The target was an archaeal protein of the 6-pyruvoyl tetrahydropterin synthase family, and the binder was a 90-residue helical minibinder. Everything said here about structures and binding comes from computer predictions, not from measurements.

Target sequence: MEHMIEIDGWSTGLRFSACHILLRHDKCSRLHGHSYCIHLRIRGDLGKDEMLLDFSRIKRFLREMAGELDHMTLIPTENSEIIIKNDEEKRNVMVDMNGKVYVFPRMDVIFLPISTTTVEEMSAYLLHRLLEEFEFPPNVKVVEIGLEEGPGQGGWTSRTIAE

Starting binder sequence: MTLEEVLEFMPDPEVRRDLQRIVEKAREKAKKGEDNEKNEDELAEEIVKVARKSGGEEMKRFLRQLAGAASARGAKLLKKALIKALRRLR

Predicted complex (target, then binder):
Amino acid sequence: MEHMIEIDGWSTGLRFSACHILLRHDKCSRLHGHSYCIHLRIRGDLGKDEMLLDFSRIKRFLREMAGELDHMTLIPTENSEIIIKNDEEKRNVMVDMNGKVYVFPRMDVIFLPISTTTVEEMSAYLLHRLLEEFEFPPNVKVVEIGLEEGPGQGGWTSRTIAE
Amino acid sequence: MTLEEVLEFMPDPEVRRDLQRIVEKAREKAKKGEDNEKNEDELAEEIVKVARKSGGEEMKRFLRQLAGAASARGAKLLKKALIKALRRLR
């Protein structure tokens, strides 16, 4: 029998505040922010300890991941319509989005290796990070990350891991 | 972003030069077909040594940015070394 566990990010405090810009949108093409929340779902078989996975370790990982994004300006780096430059002193980052120019302190920006900061691409990025950096036991078969940009709307990405 | 473009966002010139050397070493080993676990571990150790000189969350964020660029550019040896280094810094 396959089992599932779920971590609800709102209830467990897996949240971060961040701002971003979505190229080619009406209002979303202006700098704006969200209260984001990370959710996790895992399916698989029970391990030797009658558990799919230790909640404490995975929650700590997710909280650290949320903390990395918290209070940051999110800039995607894999979009050819977005030009990113240092200033000469490397203290600021200039971002040019089709002639709209933003300048941020370097410390306030986090670069994400994705094309857009939609919840679909961000959830996929977070899942990729999780699968690379967290050691799942062999009884885990499916891992899903959900990312909401406020209660009630979000994106989910799922991966079947065969080992 | 290219690996060179990412490295230009490292403000500390000593750290930037050290990471530049590691990136070039990884490139040279990859060109020789030396994508193996031994080289991943050696490069990871070098990255950890550089990161611990300056430390902090900003260094880890920078290393993650560099890993993302390595992934996007197909630099598999460097990507694996960076992920191993980040695990050791946790």
């Amino acid at each position: 029998m396959e089992h599932m566990i779920e971590i609800d990010g709102w209830s467990t405090g897996l949240r971060f505040s961040a701002c971003h810009i979505l190229l080619r949108h009406d209002k979303c093409s202006r700098l704006h922010g969200h209260s984001y929340c990370i959710h996790l779902r895992i399916r698989g078989d029970l391990g030797k300890d009658e558990m799919l996975l230790d909640f404490s370790r995975i929650k700590r990982f997710l909280r650290e991941m949320a903390g990395e994004l918290d209070h940051m300006t999110l800039i995607p780096t894999e979009n050819s319509e977005i030009i990113i430059k240092n200033d000469e002193e490397k203290r600021n980052v200039m971002v040019d989005m089709n002639g709209k120019v933003y300048v941020f302190p370097r410390m306030d920006v986090i670069f994400l290796p994705i094309s857009t900061t939609t919840v679909e691409e961000m959830s996929a990025y977070l899942l990729h990070r999780l699968l690379e950096e967290f050691e799942f036991p062999p009884n885990v078969k499916v891992v899903e990350i959900g990312l909401e940009e406020g209660p009630g709307q979000g994106g989910w990405t799922s991966r079947t891991i065969a080992e | 972003m290219t690996l060179e473009e990412v490295l230009e966002f490292m403000p500390d010139p000593e750290v930037r030069r050290d990471l530049q050397r590691i990136v070039e070493k990884a490139r040279e080993k990859a060109k020789k077909g030396e994508d193996n676990e031994k080289n991943e571990d050696e490069l990871a150790e070098e990255i950890v040594k550089v990161a611990r000189k300056s430390g902090g969350e900003e260094m880890k964020r920078f290393l993650r940015q560099l890993a993302g660029a390595a992934s996007a550019r197909g630099a598999k040896l460097l990507k694996k070394a960076l992920i191993k280094a980040l695990r050791r810094l946790r």

The site spanned strands, loops and helices of the target. Its strands offered the hydrophobic residues I84, V93 and F111, with R106 and K90 nearby, while its helices presented an acidic stretch including E64, E68, E132 and E133. Each trial mutated the current lead, the best design up to that point, and was compared with it.

## Trial 1: M1F

M1F gave a poorer predicted binder. At the binder's N-terminus, phenylalanine still lay against target T77 and I84 and also reached F111, but the backbone hydrogen bond to T77 disappeared. The rigid ring may have fitted less easily than flexible methionine.

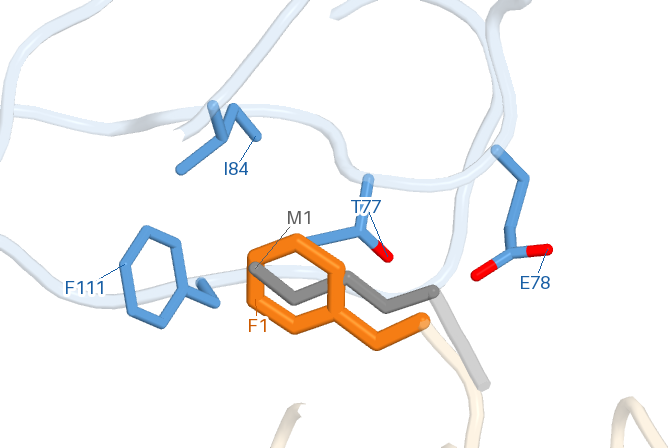
M1F is shown with the old side chain in gray, the new one in orange and target T77, E78, I84 and F111 in blue. Each close-up shows one of several predicted models, with close polar atoms joined by dashes; only those that persist from model to model count as bonds in the text.

## Trial 2: F9L/E58K/K79E

Computed binding went down with F9L/E58K/K79E. In binder helix 1, leucine kept contact with target N86 and F111 but not with I84, K85 or V93. Binder K58 only grazed target M107, and K79E replaced a salt bridge to target E132 with a pairing of like charges. Any of these could have contributed.

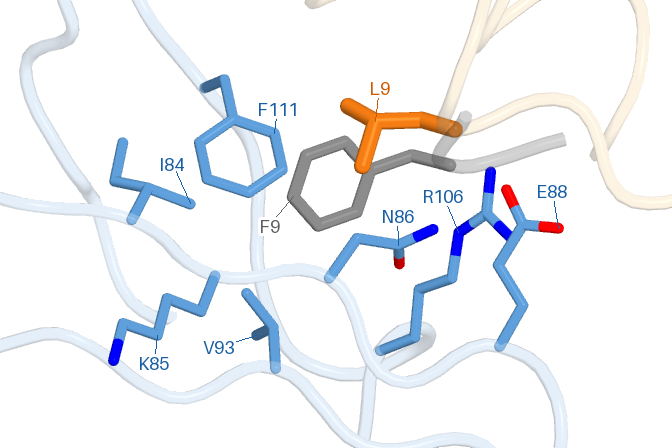
F9L is shown with target I84, K85, N86, V93, R106 and F111.

## Trial 3: E8T

The E8T variant was predicted to bind more tightly and became the current lead. Threonine in helix 1 gave up a salt bridge to target K90 but added a hydrogen bond to N86. Binder R16 also moved from target K90, a like charge, to a salt bridge with E88, so the gain may have come partly from neighbors.

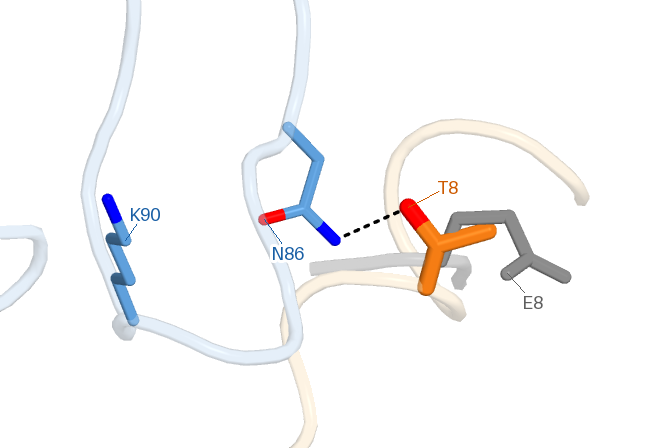
E8T is shown with target N86 and K90.

## Trial 4: F9I/R61Y/R64K

F9I/R61Y/R64K was a far poorer predicted binder, and no reliable complex emerged. In the lead, binder F9 had rested on target V93 and F111, while in helix 4, R61 lay against target M72 and I110 and R64 paired with target E68 and E133. The damage could not be traced to one mutation.

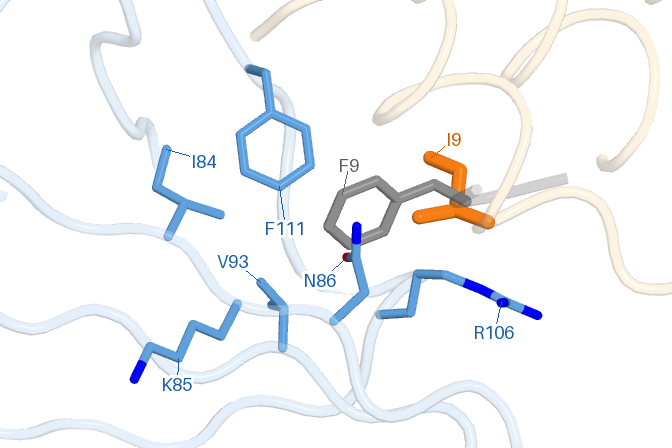
F9I is shown with target I84, K85, N86, V93, R106 and F111.

## Trial 5: T8E/P11R/R64Q

With T8E/P11R/R64Q, computed binding fell. Binder E8 recovered its salt bridge to target K90, while R11 lay in a loop against the positively charged target K90 and R91. Binder Q64 hydrogen-bonded to target R129 and E133, but lacked arginine's salt bridges. Less favorable charge pairing was a plausible cause, though no mutation was isolated.

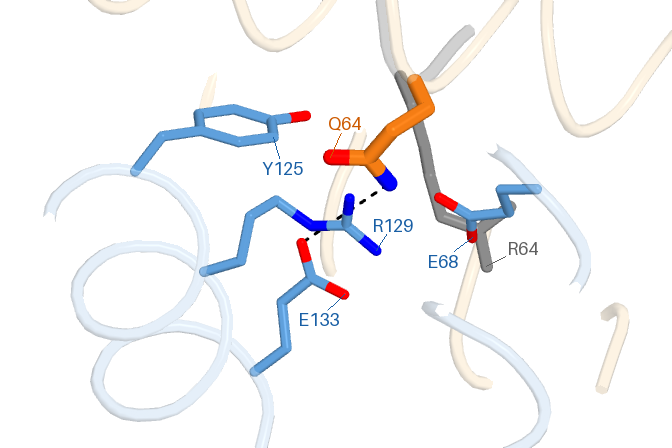
R64Q is shown with target E68, Y125, R129 and E133.

## Trial 6: R90K

R90K left computed binding about the same, and the lead was kept. The binder's C-terminal arginine had touched target F61 and formed salt bridges with E64 and E133, whereas lysine merely brushed F61. Such pairings at a mobile chain end probably added little.

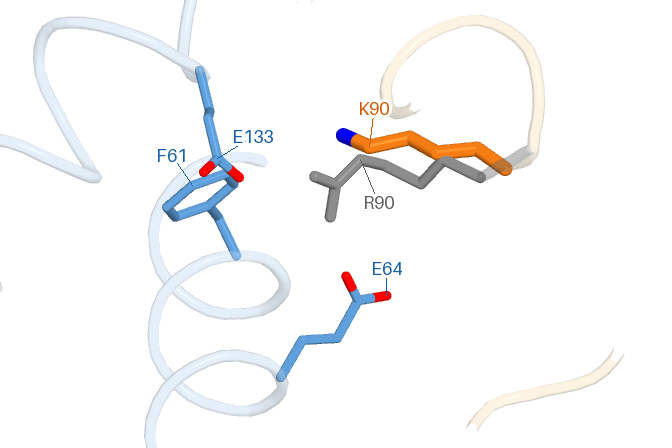
R90K is shown with target F61, E64 and E133.

## Trial 7: V6L

V6L produced a far better predicted binder and was carried forward. Valine in helix 1 had made no consistent contact, but the longer leucine reached target F111, probably burying more hydrophobic surface beside binder F9. Binder R61 also gained hydrogen bonds to the backbone of target G67 and E68.

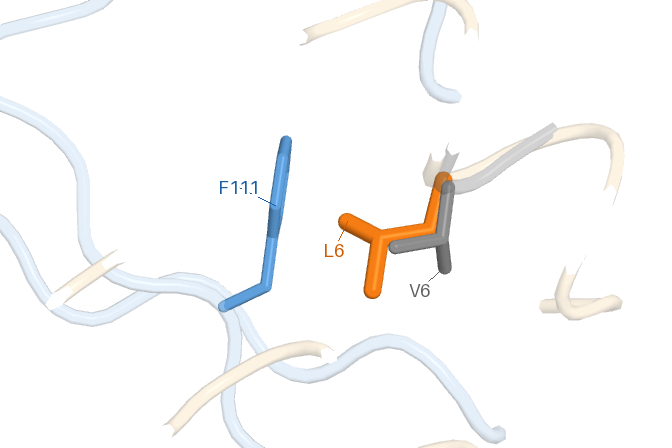
V6L is shown with target F111.

## Trial 8: Q65A

The Q65A variant was predicted to bind far more weakly. Glutamine in helix 4 had lain against target I110 and F111 and hydrogen-bonded to R106 and the F111 backbone. Alanine scarcely reached F111, suggesting that this position needed both length and a polar tip.

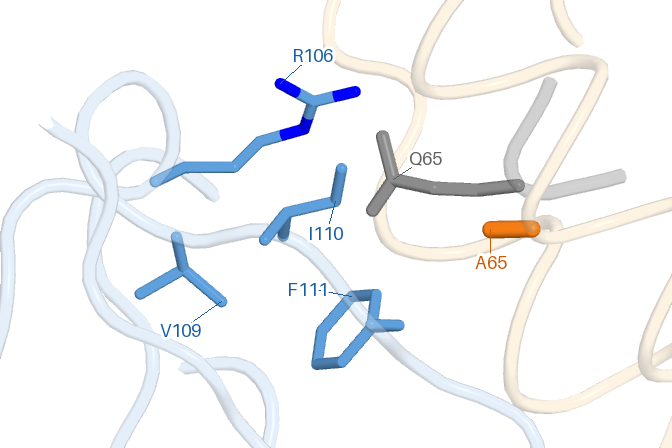
Q65A is shown with target R106, V109, I110 and F111.

## Trial 9: R61E

Computed binding dropped sharply with R61E. Arginine had rested on target M72 and hydrogen-bonded to the backbone of G67 and E68, while glutamate made only glancing contact with E68. A carboxylate cannot donate hydrogen bonds to backbone carbonyls, and the acidic surroundings probably repelled it.

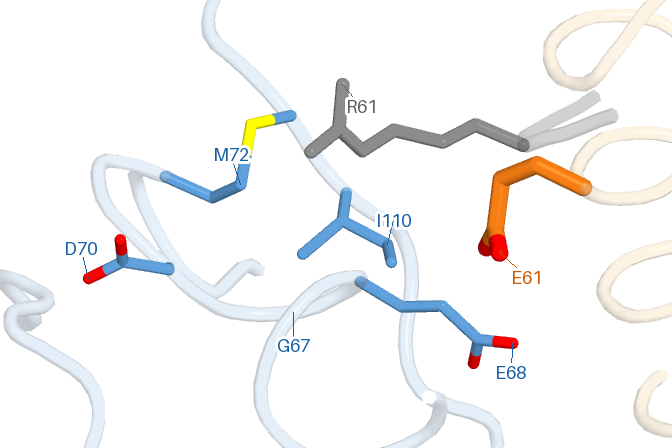
R61E is shown with target G67, E68, D70, M72 and I110.

## Trial 10: T8E/A30S/G68D

T8E/A30S/G68D raised computed binding, and all three mutations entered the current lead. In helix 4, where glycine had hardly touched target P113, aspartate lay against P113 and Y125 and hydrogen-bonded to Y125. Binder E8 regained its salt bridge to target K90, and position 30 in helix 2 made no steady contact before or after. The aspartate was a plausible source of the gain, since threonine had earlier outperformed glutamate at position 8, but it was not tested alone.

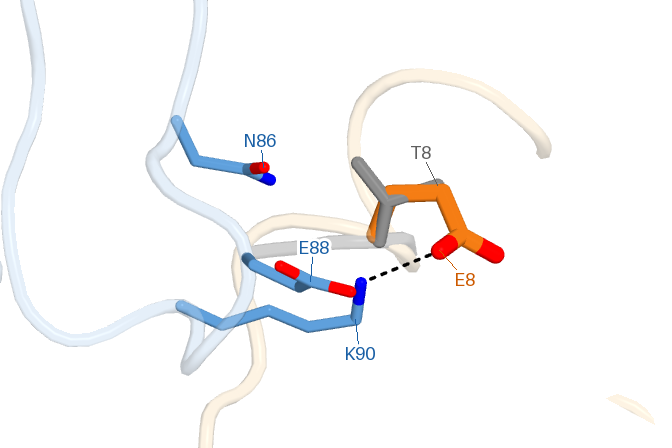
T8E is shown with target N86, E88 and K90.

## Trial 11: D68K

D68K made a much poorer predicted binder, for which no dependable pose was found. The mutation removed the short hydrogen-bond acceptor that had fitted against target P113 and Y125. Lysine may have been too long for that space, or repelled by nearby target R129.

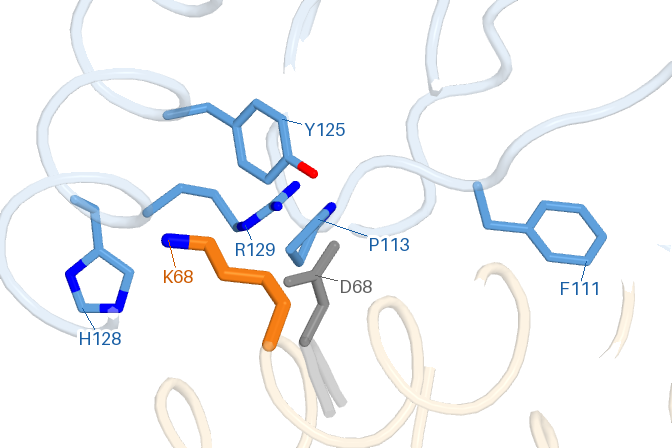
D68K is shown with target F111, P113, Y125, H128 and R129.

## Trial 12: R64Y

The R64Y variant was predicted to bind more weakly. Tyrosine preserved the packing against target E68 and R129 but lost the salt bridges to E68 and E133. Those attractions apparently outweighed any repulsion between the binder's arginine and target R129.

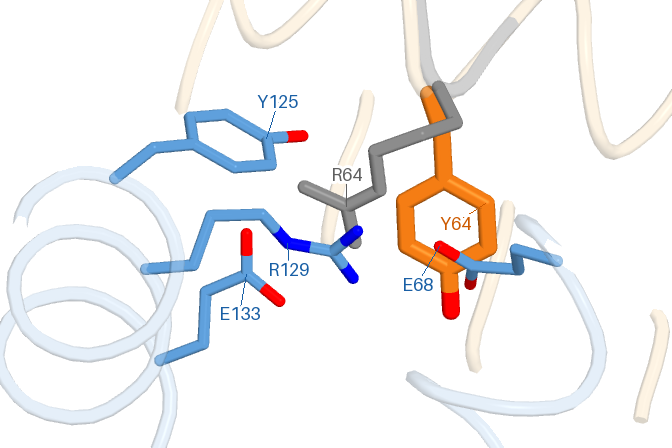
R64Y is shown with target E68, Y125, R129 and E133.

## Trial 13: F9M/R16A/R87H

Computed binding went down steeply with F9M/R16A/R87H. Methionine retained only target N86 and F111 from the broad patch that phenylalanine had covered. In helix 2, A16 lost touch with target K90, and in helix 5, H87 lacked arginine's hydrogen bond to the target E133 backbone. The smaller footprint at position 9 was a likely contributor, though its share was uncertain.

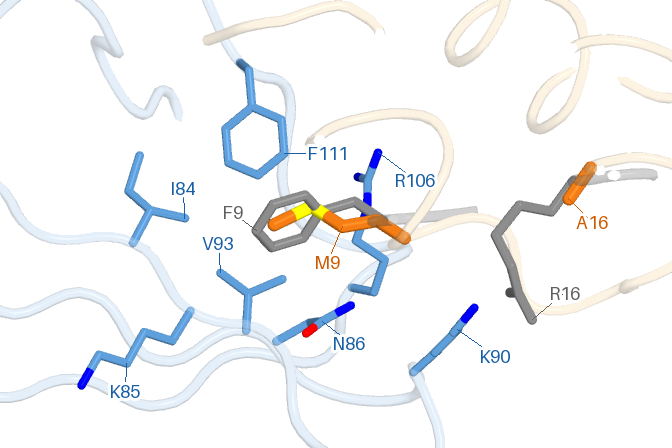
F9M and R16A are shown with target I84, K85, N86, K90, V93, R106 and F111.

## Trial 14: R87Q

R87Q made no clear difference to computed binding and was not adopted. Glutamine had no lasting contact with the target, so arginine's hydrogen bond to the backbone of target E133 appeared dispensable. This suggested that the preceding loss owed more to binder positions 9 or 16, although histidine itself was not tested alone.

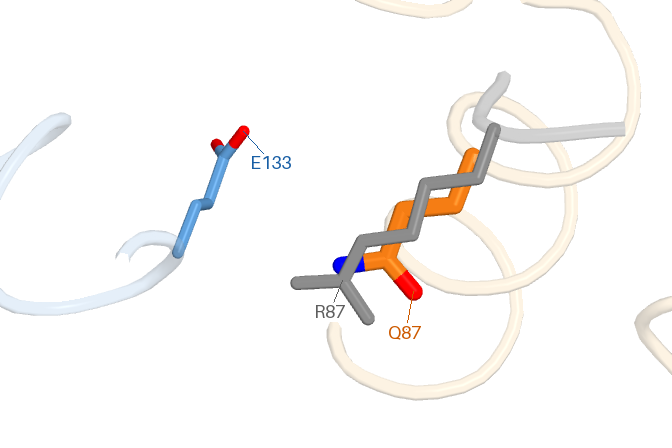
R87Q is shown with target E133.

## Trial 15: R64W

R64W yielded a poorer predicted binder. Like tyrosine, tryptophan lay against target E68 and R129 without replacing the salt bridges to E68 and E133. Even a larger ring did not seem to compensate for the missing charge.

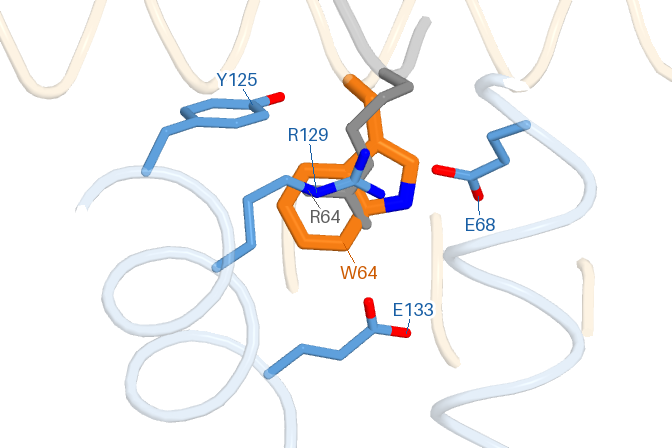
R64W is shown with target E68, Y125, R129 and E133.

## Trial 16: I83L

With I83L, computed binding was essentially unchanged, and isoleucine stayed. Either side chain in helix 5 rested on target E133, so branching seemed to matter little there. Binder R87 lost its hydrogen bond to the target E133 backbone, again without evident cost.

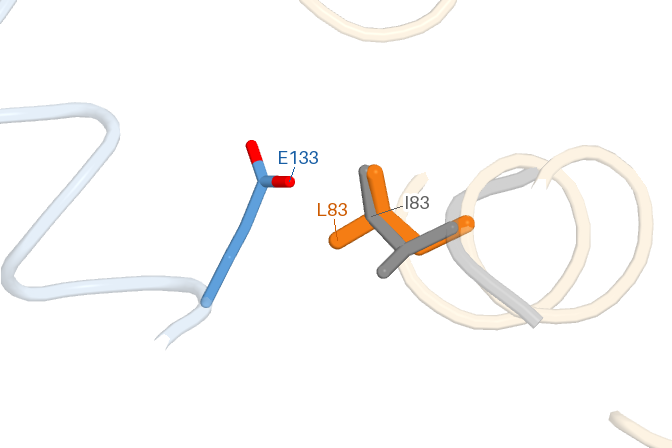
I83L is shown with target E133.

## Trial 17: M1Q/E8W/F9Q

M1Q/E8W/F9Q was predicted to bind far more weakly and could not be placed on the target with confidence. Polar glutamines replaced the binder side chains that had covered target I84, V93 and F111, and tryptophan removed the charge that had paired with target K90. Lost hydrophobic packing was plausible, but the effects could not be separated.

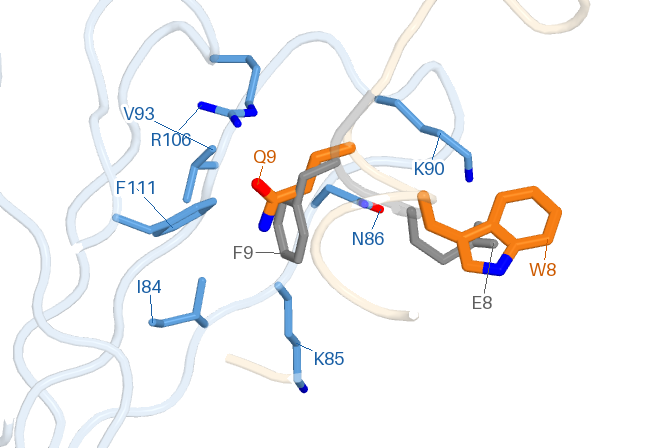
F9Q and E8W are shown with target I84, K85, N86, K90, V93, R106 and F111, with the variant laid onto the earlier design's pose.

## Trial 18: M1Q/F9N/R61M

For M1Q/F9N/R61M, computed binding fell a long way. Binder Q1 kept a backbone hydrogen bond to target E78 but left T77 and I84, and N9 only skimmed target N86 and E88. Binder M61 touched target M72 and M107 but lacked arginine's hydrogen bonds. Binder L6 also came away from target F111, suggesting that helix 1 as a whole had loosened.

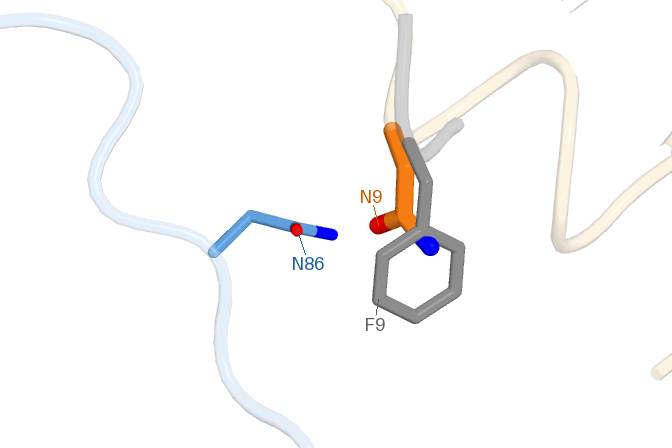
F9N is shown with target N86, with the old binder laid onto the new pose.

## The final design

The best design came from trial 10 and differed from the start by V6L/A30S/G68D, position 8 having returned to glutamate. It was a far better predicted binder than the starting design, with a confidently modelled interface.

Final binder sequence: MTLEELLEFMPDPEVRRDLQRIVEKAREKSKKGEDNEKNEDELAEEIVKVARKSGGEEMKRFLRQLADAASARGAKLLKKALIKALRRLR

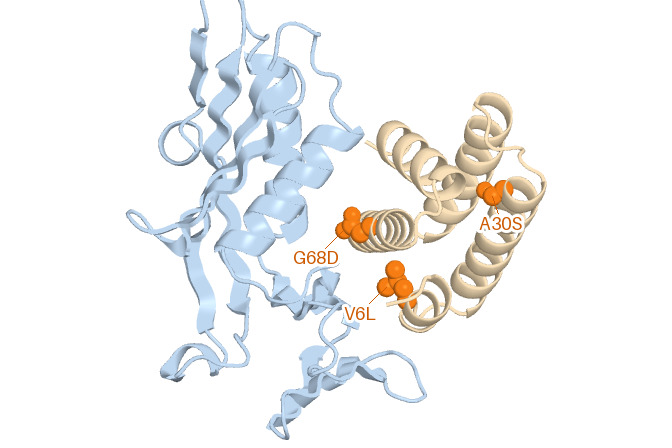
The final complex is shown with the target in pale blue, the binder in pale orange and the side chains that differ from the start as orange spheres.

## What the target wanted from a binder

The predictions favored hydrophobic cover for the target's strands: leucine at binder position 6 to reach target F111, flexible methionine at position 1, and phenylalanine at position 9 across target I84, V93 and F111. Every variant replacing F9 fared worse, although each carried other mutations. Position 8 accommodated threonine or glutamate beside target N86.

Along helix 4, they favored precise polar partners: arginine at position 61 for the backbone of target G67 and E68, arginine at 64 for target E68 and E133, and glutamine at 65 for target R106 and F111. Aspartate at 68 suited target Y125, though its own benefit was not isolated. Binder positions 83, 87 and 90 tolerated the conservative or polar replacements tested singly.

The changes to avoid, according to the predictions, were charge reversal at binder positions 61 or 68, truncation at 65, aromatic rings at 1 or 64, and probably smaller or polar side chains at 9.